# A minibinder against a Polaromonas HPF/RaiA protein

The target was a ribosome-associated protein of the HPF/RaiA family from Polaromonas, possibly represented here by a single domain.

Target sequence: MQVIFESRDTEGRQFQALAEQRVRFVLRRLSWLVPQANIRLSDVNGPRGGIDKRCQVEFTTQGSGRIISTATAANWRAALEGALARAARRIVRSVQRSQVRERMQPRQALFATDL

Its binding site comprised helical residues, including Phe25, Val26, Trp32, Ala88, Arg89, Val92, Val95, Gln96 and Gln99, and loop residues, including Arg28, Arg29 and Leu30. The binder was a 73-residue minibinder.

Starting design: SSALEERLRELGLSESQVAKFMENVDEDDIQDIKGSIRNGLRDIAFFTLFLRLDSFGINLPDSTIDSIIDFLQ

The two are predicted to dock like this:
């Protein structure tokens, strides 16, 4: 699995190794489904502080397109975990939805196309 | 639930971990996992269960997670 990391914030750049390692670990059995992940960090509130660390996770999936989720938190790890959890639920739903479509009888699919 | 609780203890989960599991992994989660197993998507079942366990702080060996999936089949 290829992991691409970007950070608009200098402090966020120091989180790169941990973020990449975490994403690879979480998806360790799904590299066949998710060949690429993009992690993007930014500080959305700037000098105000507080809940101001934003993480966007984008998964490029086999056959289901891209899944993008975002979270904000007081620290980079929490923002990553939040975005990752949301993206992960969407991966599951996307695959389950595809499974239902695949189980449709081929005759039904062909007739829908021919109409 | 009592059969699942017993199996979790057999697999080495502490009483605290079993309680967290039963409190946080609901029937919808179980049916989603079973559905993935039934459709031959064991890696998705693993992923789903791992994420739920991780979200409430349960860190189990992969083999233990696989054993839970085997039980839920």
């Amino acid at each position: 699995m290829q992991v691409i990391f970007e950070s608009r914030d200098t402090e966020g750049r120091q989180f790169q190794a941990l973020a990449e390692q975490r994403v690879r670990f979480v998806l360790r059995r799904l590299s066949w489904l998710v060949p690429q992940a993009n992690i993007r960090l930014s500080d959305v509130n700037g000098p105000r502080g507080g809940i101001d660390k934003r993480c966007q996770v984008e998964f490029t999936t086999q056959g289901s397109g891209r899944i993008i989720s975002t979270a904000t938190a007081a620290n980079w790890r929490a923002a990553l975990e939040g975005a990752l959890a949301r993206a992960a639920r969407r991966i599951v739903r996307s695959v389950q939805r595809s499974q239902v479509r695949e189980r449709m009888q081929p005759r039904q699919a062909l007739f829908a196309t021919d109409l | 639930s009592s059969a699942l609780e017993e199996r979790l203890r057999e697999l080495g989960l502490s009483e605290s971990q079993v309680a967290k599991f039963m409190e946080n992994v609901d029937e919808d989660d179980i049916q989603d996992i079973k559905g993935s197993i039934r459709n031959g998507l064991r890696d998705i079942a693993f992923f789903t269960l791992f994420l739920r366990l991780d979200s409430f702080g349960i860190n189990l060996p992969d083999s233990t997670i696989d054993s839970i999936i085997d039980f839920l089949q």

All structures and outcomes here are a structural model's predictions, plausible but unverified by experiment. In each trial, a script made a pair of mutations in the running best, initially the starting design, and they were carried forward only if the variant outranked it. Mutations always refer to the binder.

## The binder's fourth helix and its flanks

Trial 1 combined Leu41→Gly and Phe50→Glu. By the model's reckoning, this variant was a far weaker binder than the running best. Leu41, in a loop, had packed against target Val95 and Gln99, whereas glycine made no lasting contact. Phe50, in helix 4, had covered target Phe25, Val26 and Arg28; glutamate offered only a salt bridge to Arg28. The charge pair probably could not repay the lost nonpolar packing.

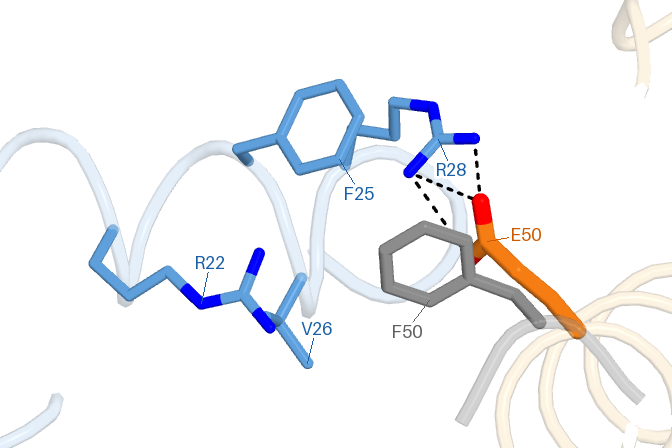
Phe50→Glu beside target Phe25, Val26 and Arg28, with the old side chain gray, the new one orange and target residues blue. Throughout, dashed lines are the polar contacts of just the one model drawn; only those that persist from model to model count as bonds in the text.

In trial 2, the predicted consequence of Phe47→Tyr and Asp54→Glu was greatly weakened binding. Phe47 had sat among target Val26, Leu27, Leu30, Ala88, Ile91 and Val92. Tyrosine hydrogen-bonded to the target backbone but lost Leu27, Ala88 and Ile91, suggesting that its hydroxyl drew the ring out of this hydrophobic patch. Glu54 lost the aspartate's salt bridge to target Arg22 while remaining near the like charge of Glu81.

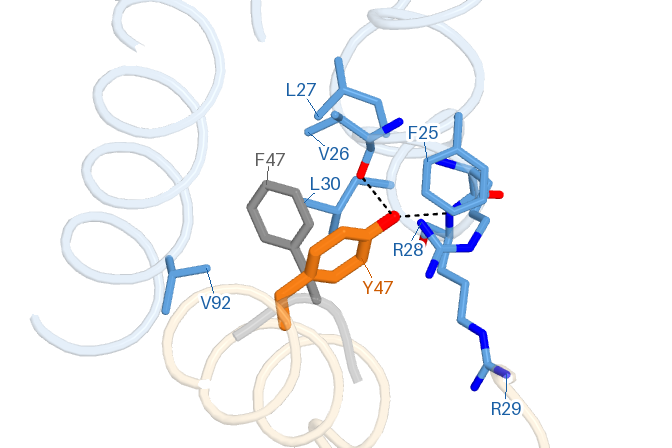
Phe47→Tyr with target residues Phe25 through Leu30 and Val92.

Trial 3 made Ile44→Arg and Asp62→Ser, for which we would expect binding far weaker than the running best's. The model could not place this variant reliably. Ile44 had packed against target Leu30, Val92 and Val95, an unlikely home for a charge, and Asp62, in helix 5, had formed a salt bridge with target Arg28.

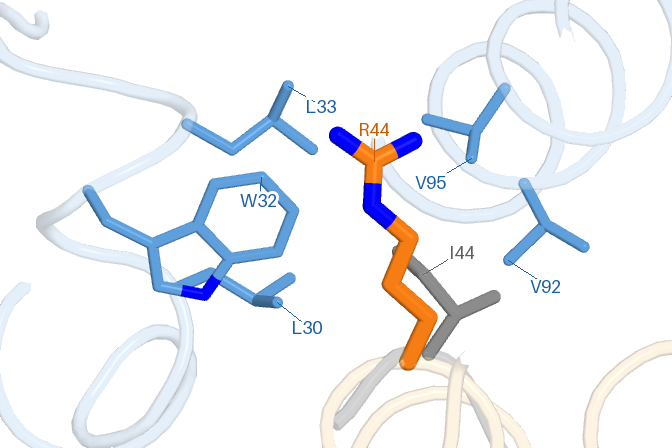
Ile44→Arg, laid onto the earlier pose, near target Leu30, Val92 and Val95.

Trial 4 evaluated Ser36→Asp and Leu51→Ser, and the computed call was strongly unfavorable. Ser36, in helix 3, had only grazed target Gln96, and aspartate gained a salt bridge to Arg89. However, Ser51 gave up the leucine's packing on target Ala88, the pose shifted, and binder Ile44 and Phe47 lost some hydrophobic contacts, which may have outweighed the gain.

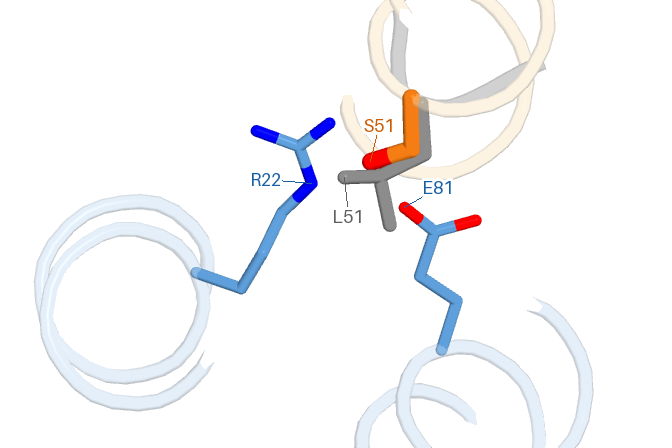
Leu51→Ser near target Arg22 and Glu81, with the old binder laid onto the new pose.

For Thr48→Leu and Asp62→Leu in trial 5, the model's verdict was severely destabilizing for binding. No dependable pose emerged. Thr48 had just brushed target Val92, so leucine may have crowded the interface, while Leu62 lacked the charge to pair with target Arg28.

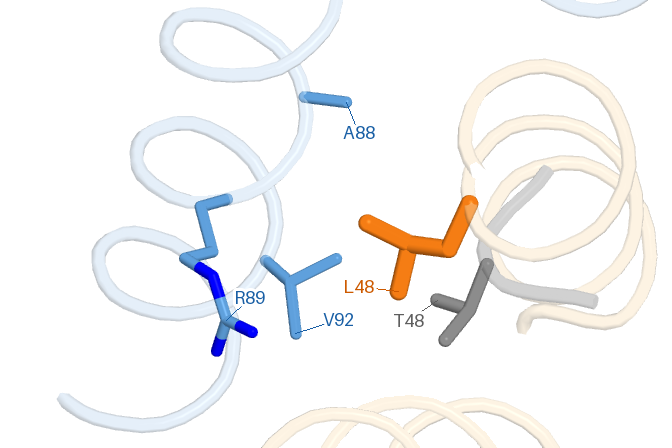
Thr48→Leu beside target Ala88, Arg89 and Val92.

Trial 6 paired Ser36→Asn with Phe50→Trp, giving a variant the model reckoned a stronger binder than the running best. Where serine had scarcely reached the target, Asn36 hydrogen-bonded to its Gln99. Trp50 kept the phenylalanine's partners, target Phe25, Val26 and Arg28, and its broader ring may have covered them better. Binder Asp32 gained a hydrogen bond to target Gln96, although binder Asp54 lost its salt bridge. Both mutations were carried forward, their separate contributions unknown.

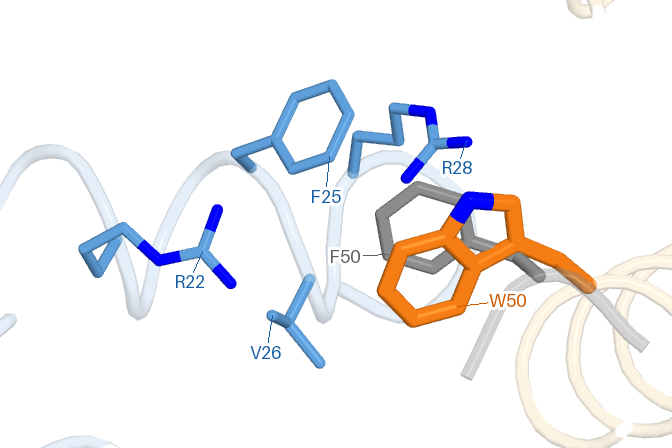
Phe50→Trp beside target Arg22, Phe25, Val26 and Arg28.

In trial 7, Leu51→Asp and Ile58→Leu had the predicted consequence of strengthened binding. Leu51 had been packing against target Ala88 and Arg89; aspartate instead formed a salt bridge with Arg89. Binder Phe47 also came to rest against that arginine, and Asn36 switched its hydrogen bond to target Gln96. Loop position 58 made no persistent target contact before or after, so the salt bridge was the more visible explanation, though it was not isolated. This variant became the running best.

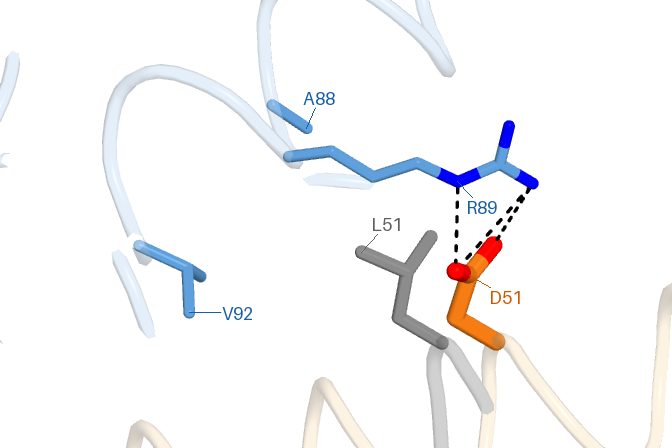
Leu51→Asp beside target Ala88, Arg89 and Val92.

## The faces opposite target Arg89, Val92 and Val95

With Ile44→Leu and Asp51→Ser in trial 8, expected binding was much weaker than the running best's. Leu44 kept the isoleucine's contacts with target Val92 and Val95 but lost Gln96. Serine, short and uncharged, surrendered the salt bridge to target Arg89 and found no steady partner, plausibly the larger loss.

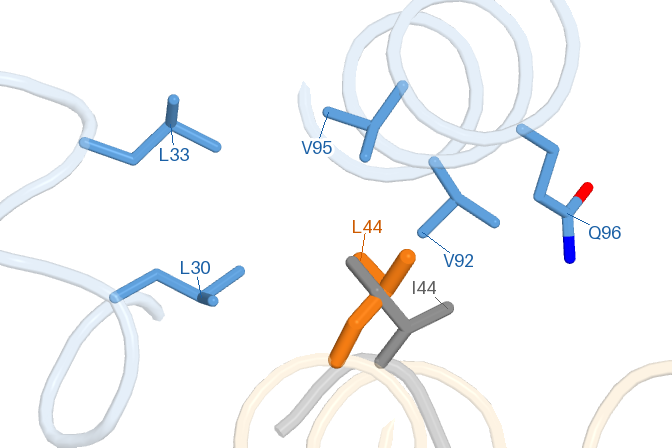
Ile44→Leu beside target Val92, Val95 and Gln96.

Trial 9 assessed Leu41→Val together with Asp51→Ser, and the prediction was highly unfavorable. The shorter Val41 still reached target Gln99 but no longer Val95. Ser51 again lost the salt bridge to target Arg89, a recurrence that supported the value of that charge pair.

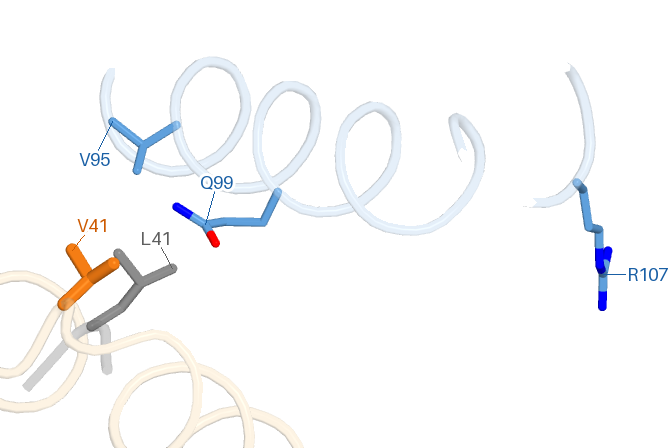
Leu41→Val near target Val95, Gln99 and Arg107.

Trial 10 introduced Gly40→Glu and Phe46→Ile, and the computed verdict was destabilizing for binding. Gly40, in a loop, had lightly touched target Arg107, but glutamate established no stable contact despite its complementary charge. Phe46 had lain against target Arg28 and Arg29, whereas isoleucine reached only Arg29. A flat ring probably suited these long side chains better.

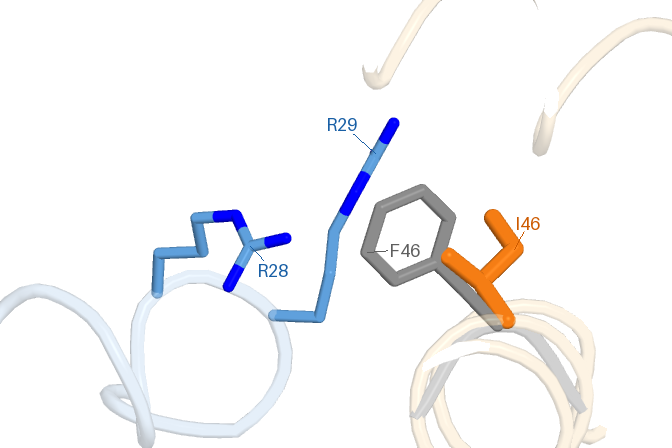
Phe46→Ile beside target Arg28 and Arg29.

Trial 11, with Leu41→Ile and Asp51→Tyr, produced a much weaker binder than the running best, according to the model. Ile41 retained the leucine's contacts with target Val95 and Gln99. Tyr51 packed on target Ala85 and Ala88 and hydrogen-bonded to the Ala85 backbone, but these additions apparently did not replace the salt bridge to Arg89.

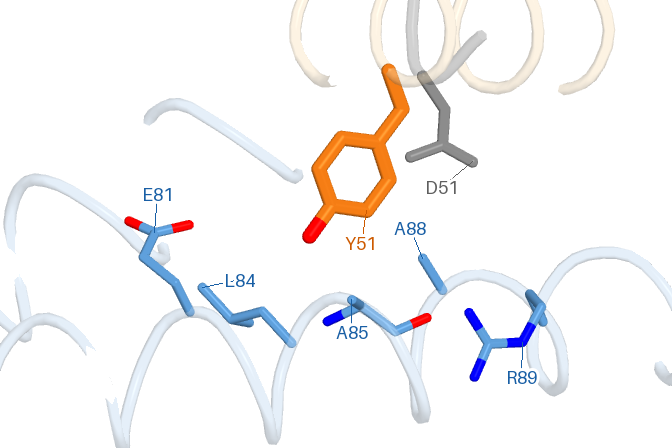
Asp51→Tyr near target Ala85, Ala88 and Arg89.

## Around target Arg28, Arg29 and Leu30

The modelled consequence of Phe46→Tyr and Trp50→Gln, in trial 12, was sharply weakened binding. Tyr46 kept the packing on target Arg28 and Arg29 and added a hydrogen bond to Arg28. Gln50 also bonded to Arg28, but abandoned the tryptophan's packing on target Phe25 and Val26. As in trial 1, a polar contact seemed a poor exchange for an aromatic ring. Binder Arg42 also came near the like charge of target Arg29.

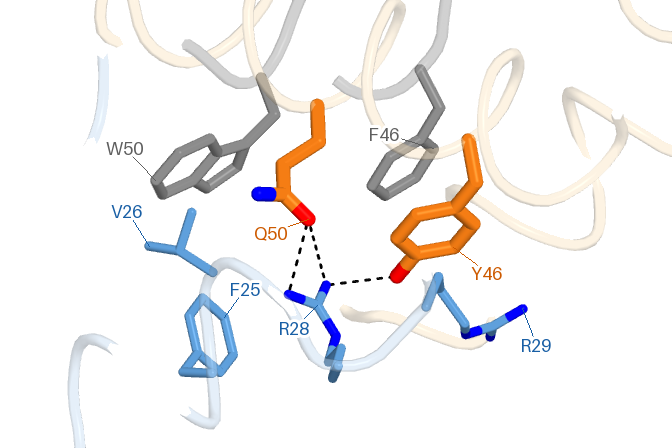
Phe46→Tyr and Trp50→Gln beside target Phe25, Val26, Arg28 and Arg29.

For trial 13's Ile44→Thr and Phe47→Met, we would expect binding well below the running best's. Thr44 kept target Val92 and Gln96 but lost Val95. Met47 touched target Arg29 and Leu30, giving up the ring's contacts with Ala88, Arg89 and Val92, and binder Asp43 lost its hydrogen bond to target Trp32. Neither replacement appeared to fill the hydrophobic center as well.

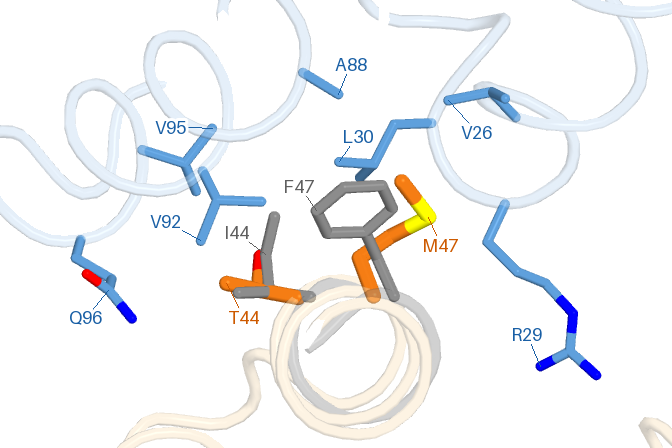
Ile44→Thr and Phe47→Met among target Arg29, Leu30, Ala88, Val92 and Val95.

Trial 14 examined Gly40→Ala and Asp62→Lys, and the model's call was heavily unfavorable. The binder's placement became uncertain. Lysine put a positive charge where aspartate had paired with target Arg28, making repulsion likely. Alanine may also have strained the loop near target Arg107.

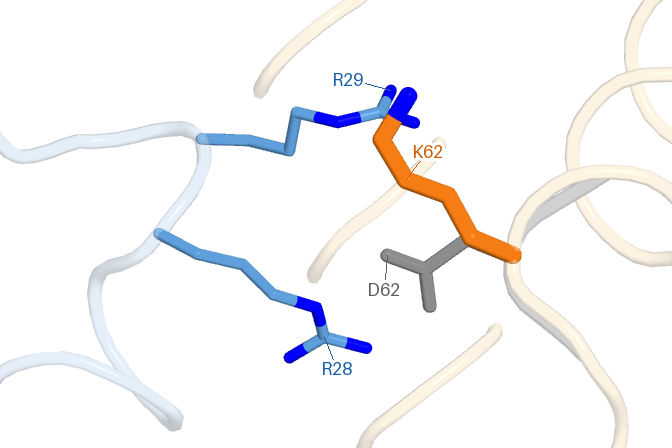
Asp62→Lys, laid onto the earlier pose, near target Arg28 and Arg29.

On Phe46→Tyr and Asp62→Glu in trial 15, the predicted verdict was strongly destabilizing for binding. Tyr46 again kept its packing and hydrogen-bonded to target Arg28, while Glu62 preserved the salt bridge to Arg28 and added one to Arg29. These contacts did not explain the result.

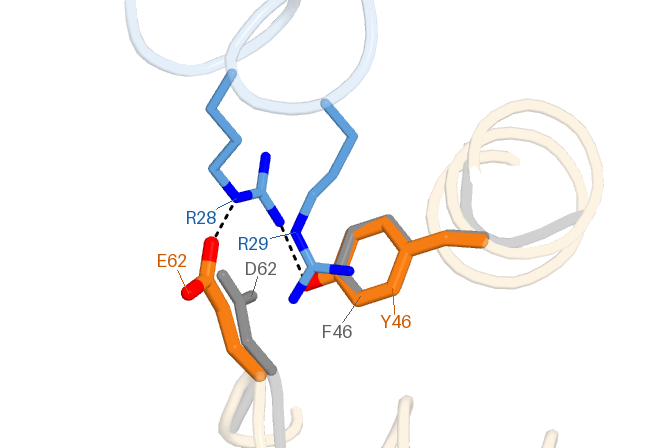
Phe46→Tyr and Asp62→Glu beside target Arg28 and Arg29.

## The rim of the interface and its neighbors

Trial 16 joined Gly40→Phe to Asp62→Ser, and the model rated the variant a far weaker binder than the running best. Phe40 lost the glycine's glancing contact with target Arg107 and found nothing to pack on. Ser62 reduced the salt bridge with target Arg28 to a hydrogen bond. Either that exchange or a loss of loop flexibility could have been responsible.

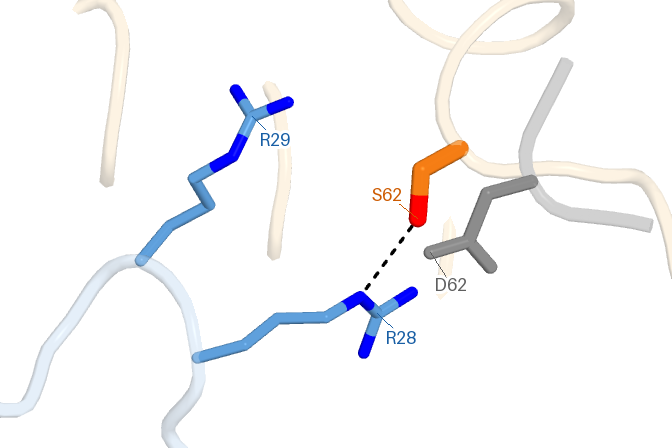
Asp62→Ser beside target Arg28 and Arg29.

In trial 17, the expected consequence of Asn36→Gly and Leu41→Met was weakened binding. Met41 maintained the packing on target Val95 and Gln99. Gly36 could not make the asparagine's hydrogen bond to target Gln96, and binder Asp32 lost its bond to the same residue, suggesting that this small polar network mattered.

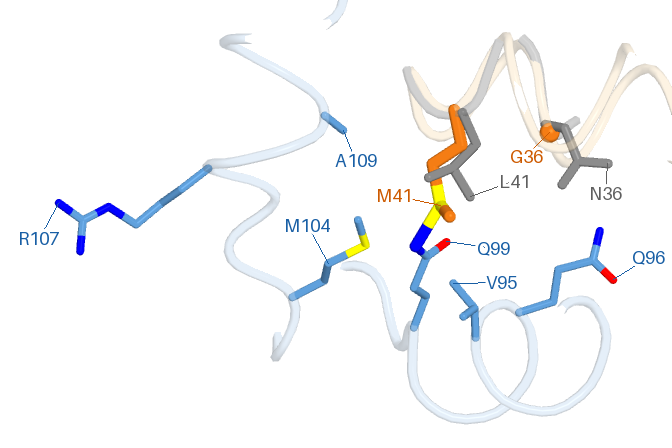
Asn36→Gly and Leu41→Met near target Val95, Gln96 and Gln99.

Trial 18 combined Asn36→Phe with Phe46→Tyr, and predicted binding was far weaker than the running best's. Phe36 traded the hydrogen bond to target Gln96 for packing on Val92, Gln96 and Gln99, while binder Asn39 lost its hydrogen bond to target Arg103. Tyr46 once more added a bond to target Arg28. Its presence in three poorly ranked variants cast suspicion on it, although it was never tested alone.

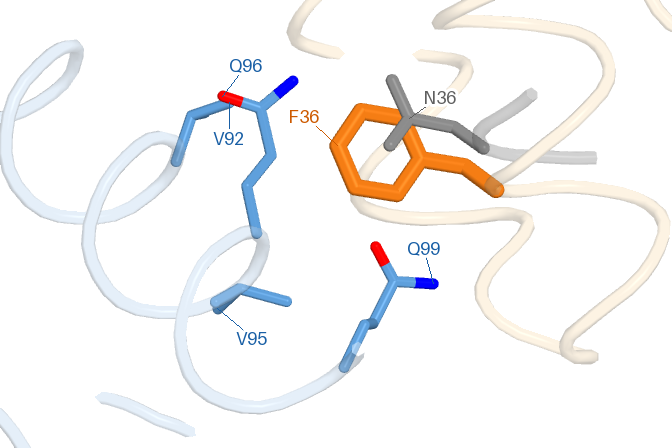
Asn36→Phe beside target Val92, Val95, Gln96 and Gln99.

Trial 19 evaluated Asp43→Thr and Phe47→Ile, and the computed call was very unfavorable. The model settled on no trustworthy arrangement. Asp43 had packed on target Arg29 and hydrogen-bonded to Trp32, while Phe47 had spanned target Leu30, Ala88, Arg89 and Val92. The β-branched replacements may have lacked the shape and reach for these roles.

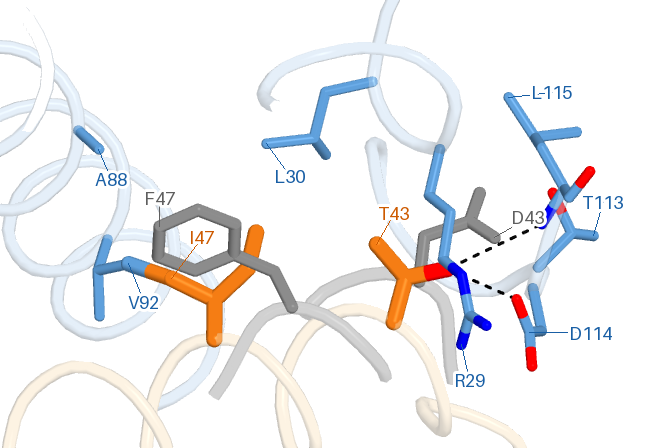
Asp43→Thr and Phe47→Ile near target Arg29, Leu30, Ala88 and Val92.

## The whole interface

The overall best design came from trial 7 and carried Ser36→Asn, Phe50→Trp, Leu51→Asp and Ile58→Leu. It was predicted to bind far better than the starting design, with a confidently modelled interface.

Final design: SSALEERLRELGLSESQVAKFMENVDEDDIQDIKGNIRNGLRDIAFFTLWDRLDSFGLNLPDSTIDSIIDFLQ

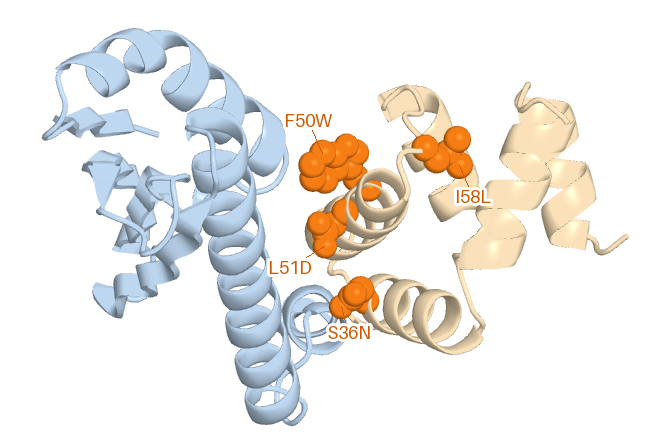
The final complex, with the target pale blue, the binder pale orange and the side chains that differ from the start as orange spheres.

Because mutations always came in pairs, preferences at single positions remained inferences. The predictions favored a hydrophobic center: binder Phe47 between target Leu30, Ala88 and Val92, Ile44 against Val92 and Val95, Leu41 against Val95 and Gln99, and a large aromatic, Trp50, over Phe25 and Val26. Binder Phe46 lay against target Arg28 and Arg29.

Around that center, they favored aspartates facing the target's arginines, with Asp51 at Arg89, Asp62 at Arg28 and Asp66 at Arg29. Hydrogen bonds completed the rim, from binder Asp32 and Asn36 to target Gln96, Asn39 to Arg103, and Asp43 to Trp32.

The predictions disfavored variants that made the center smaller or more polar, removed the charge at binder position 51, or replaced Gly40 or Asp62, even with glutamate. Extra hydrogen bonds or salt bridges were no guarantee of better predicted binding, particularly when they came at the expense of nonpolar packing in the center.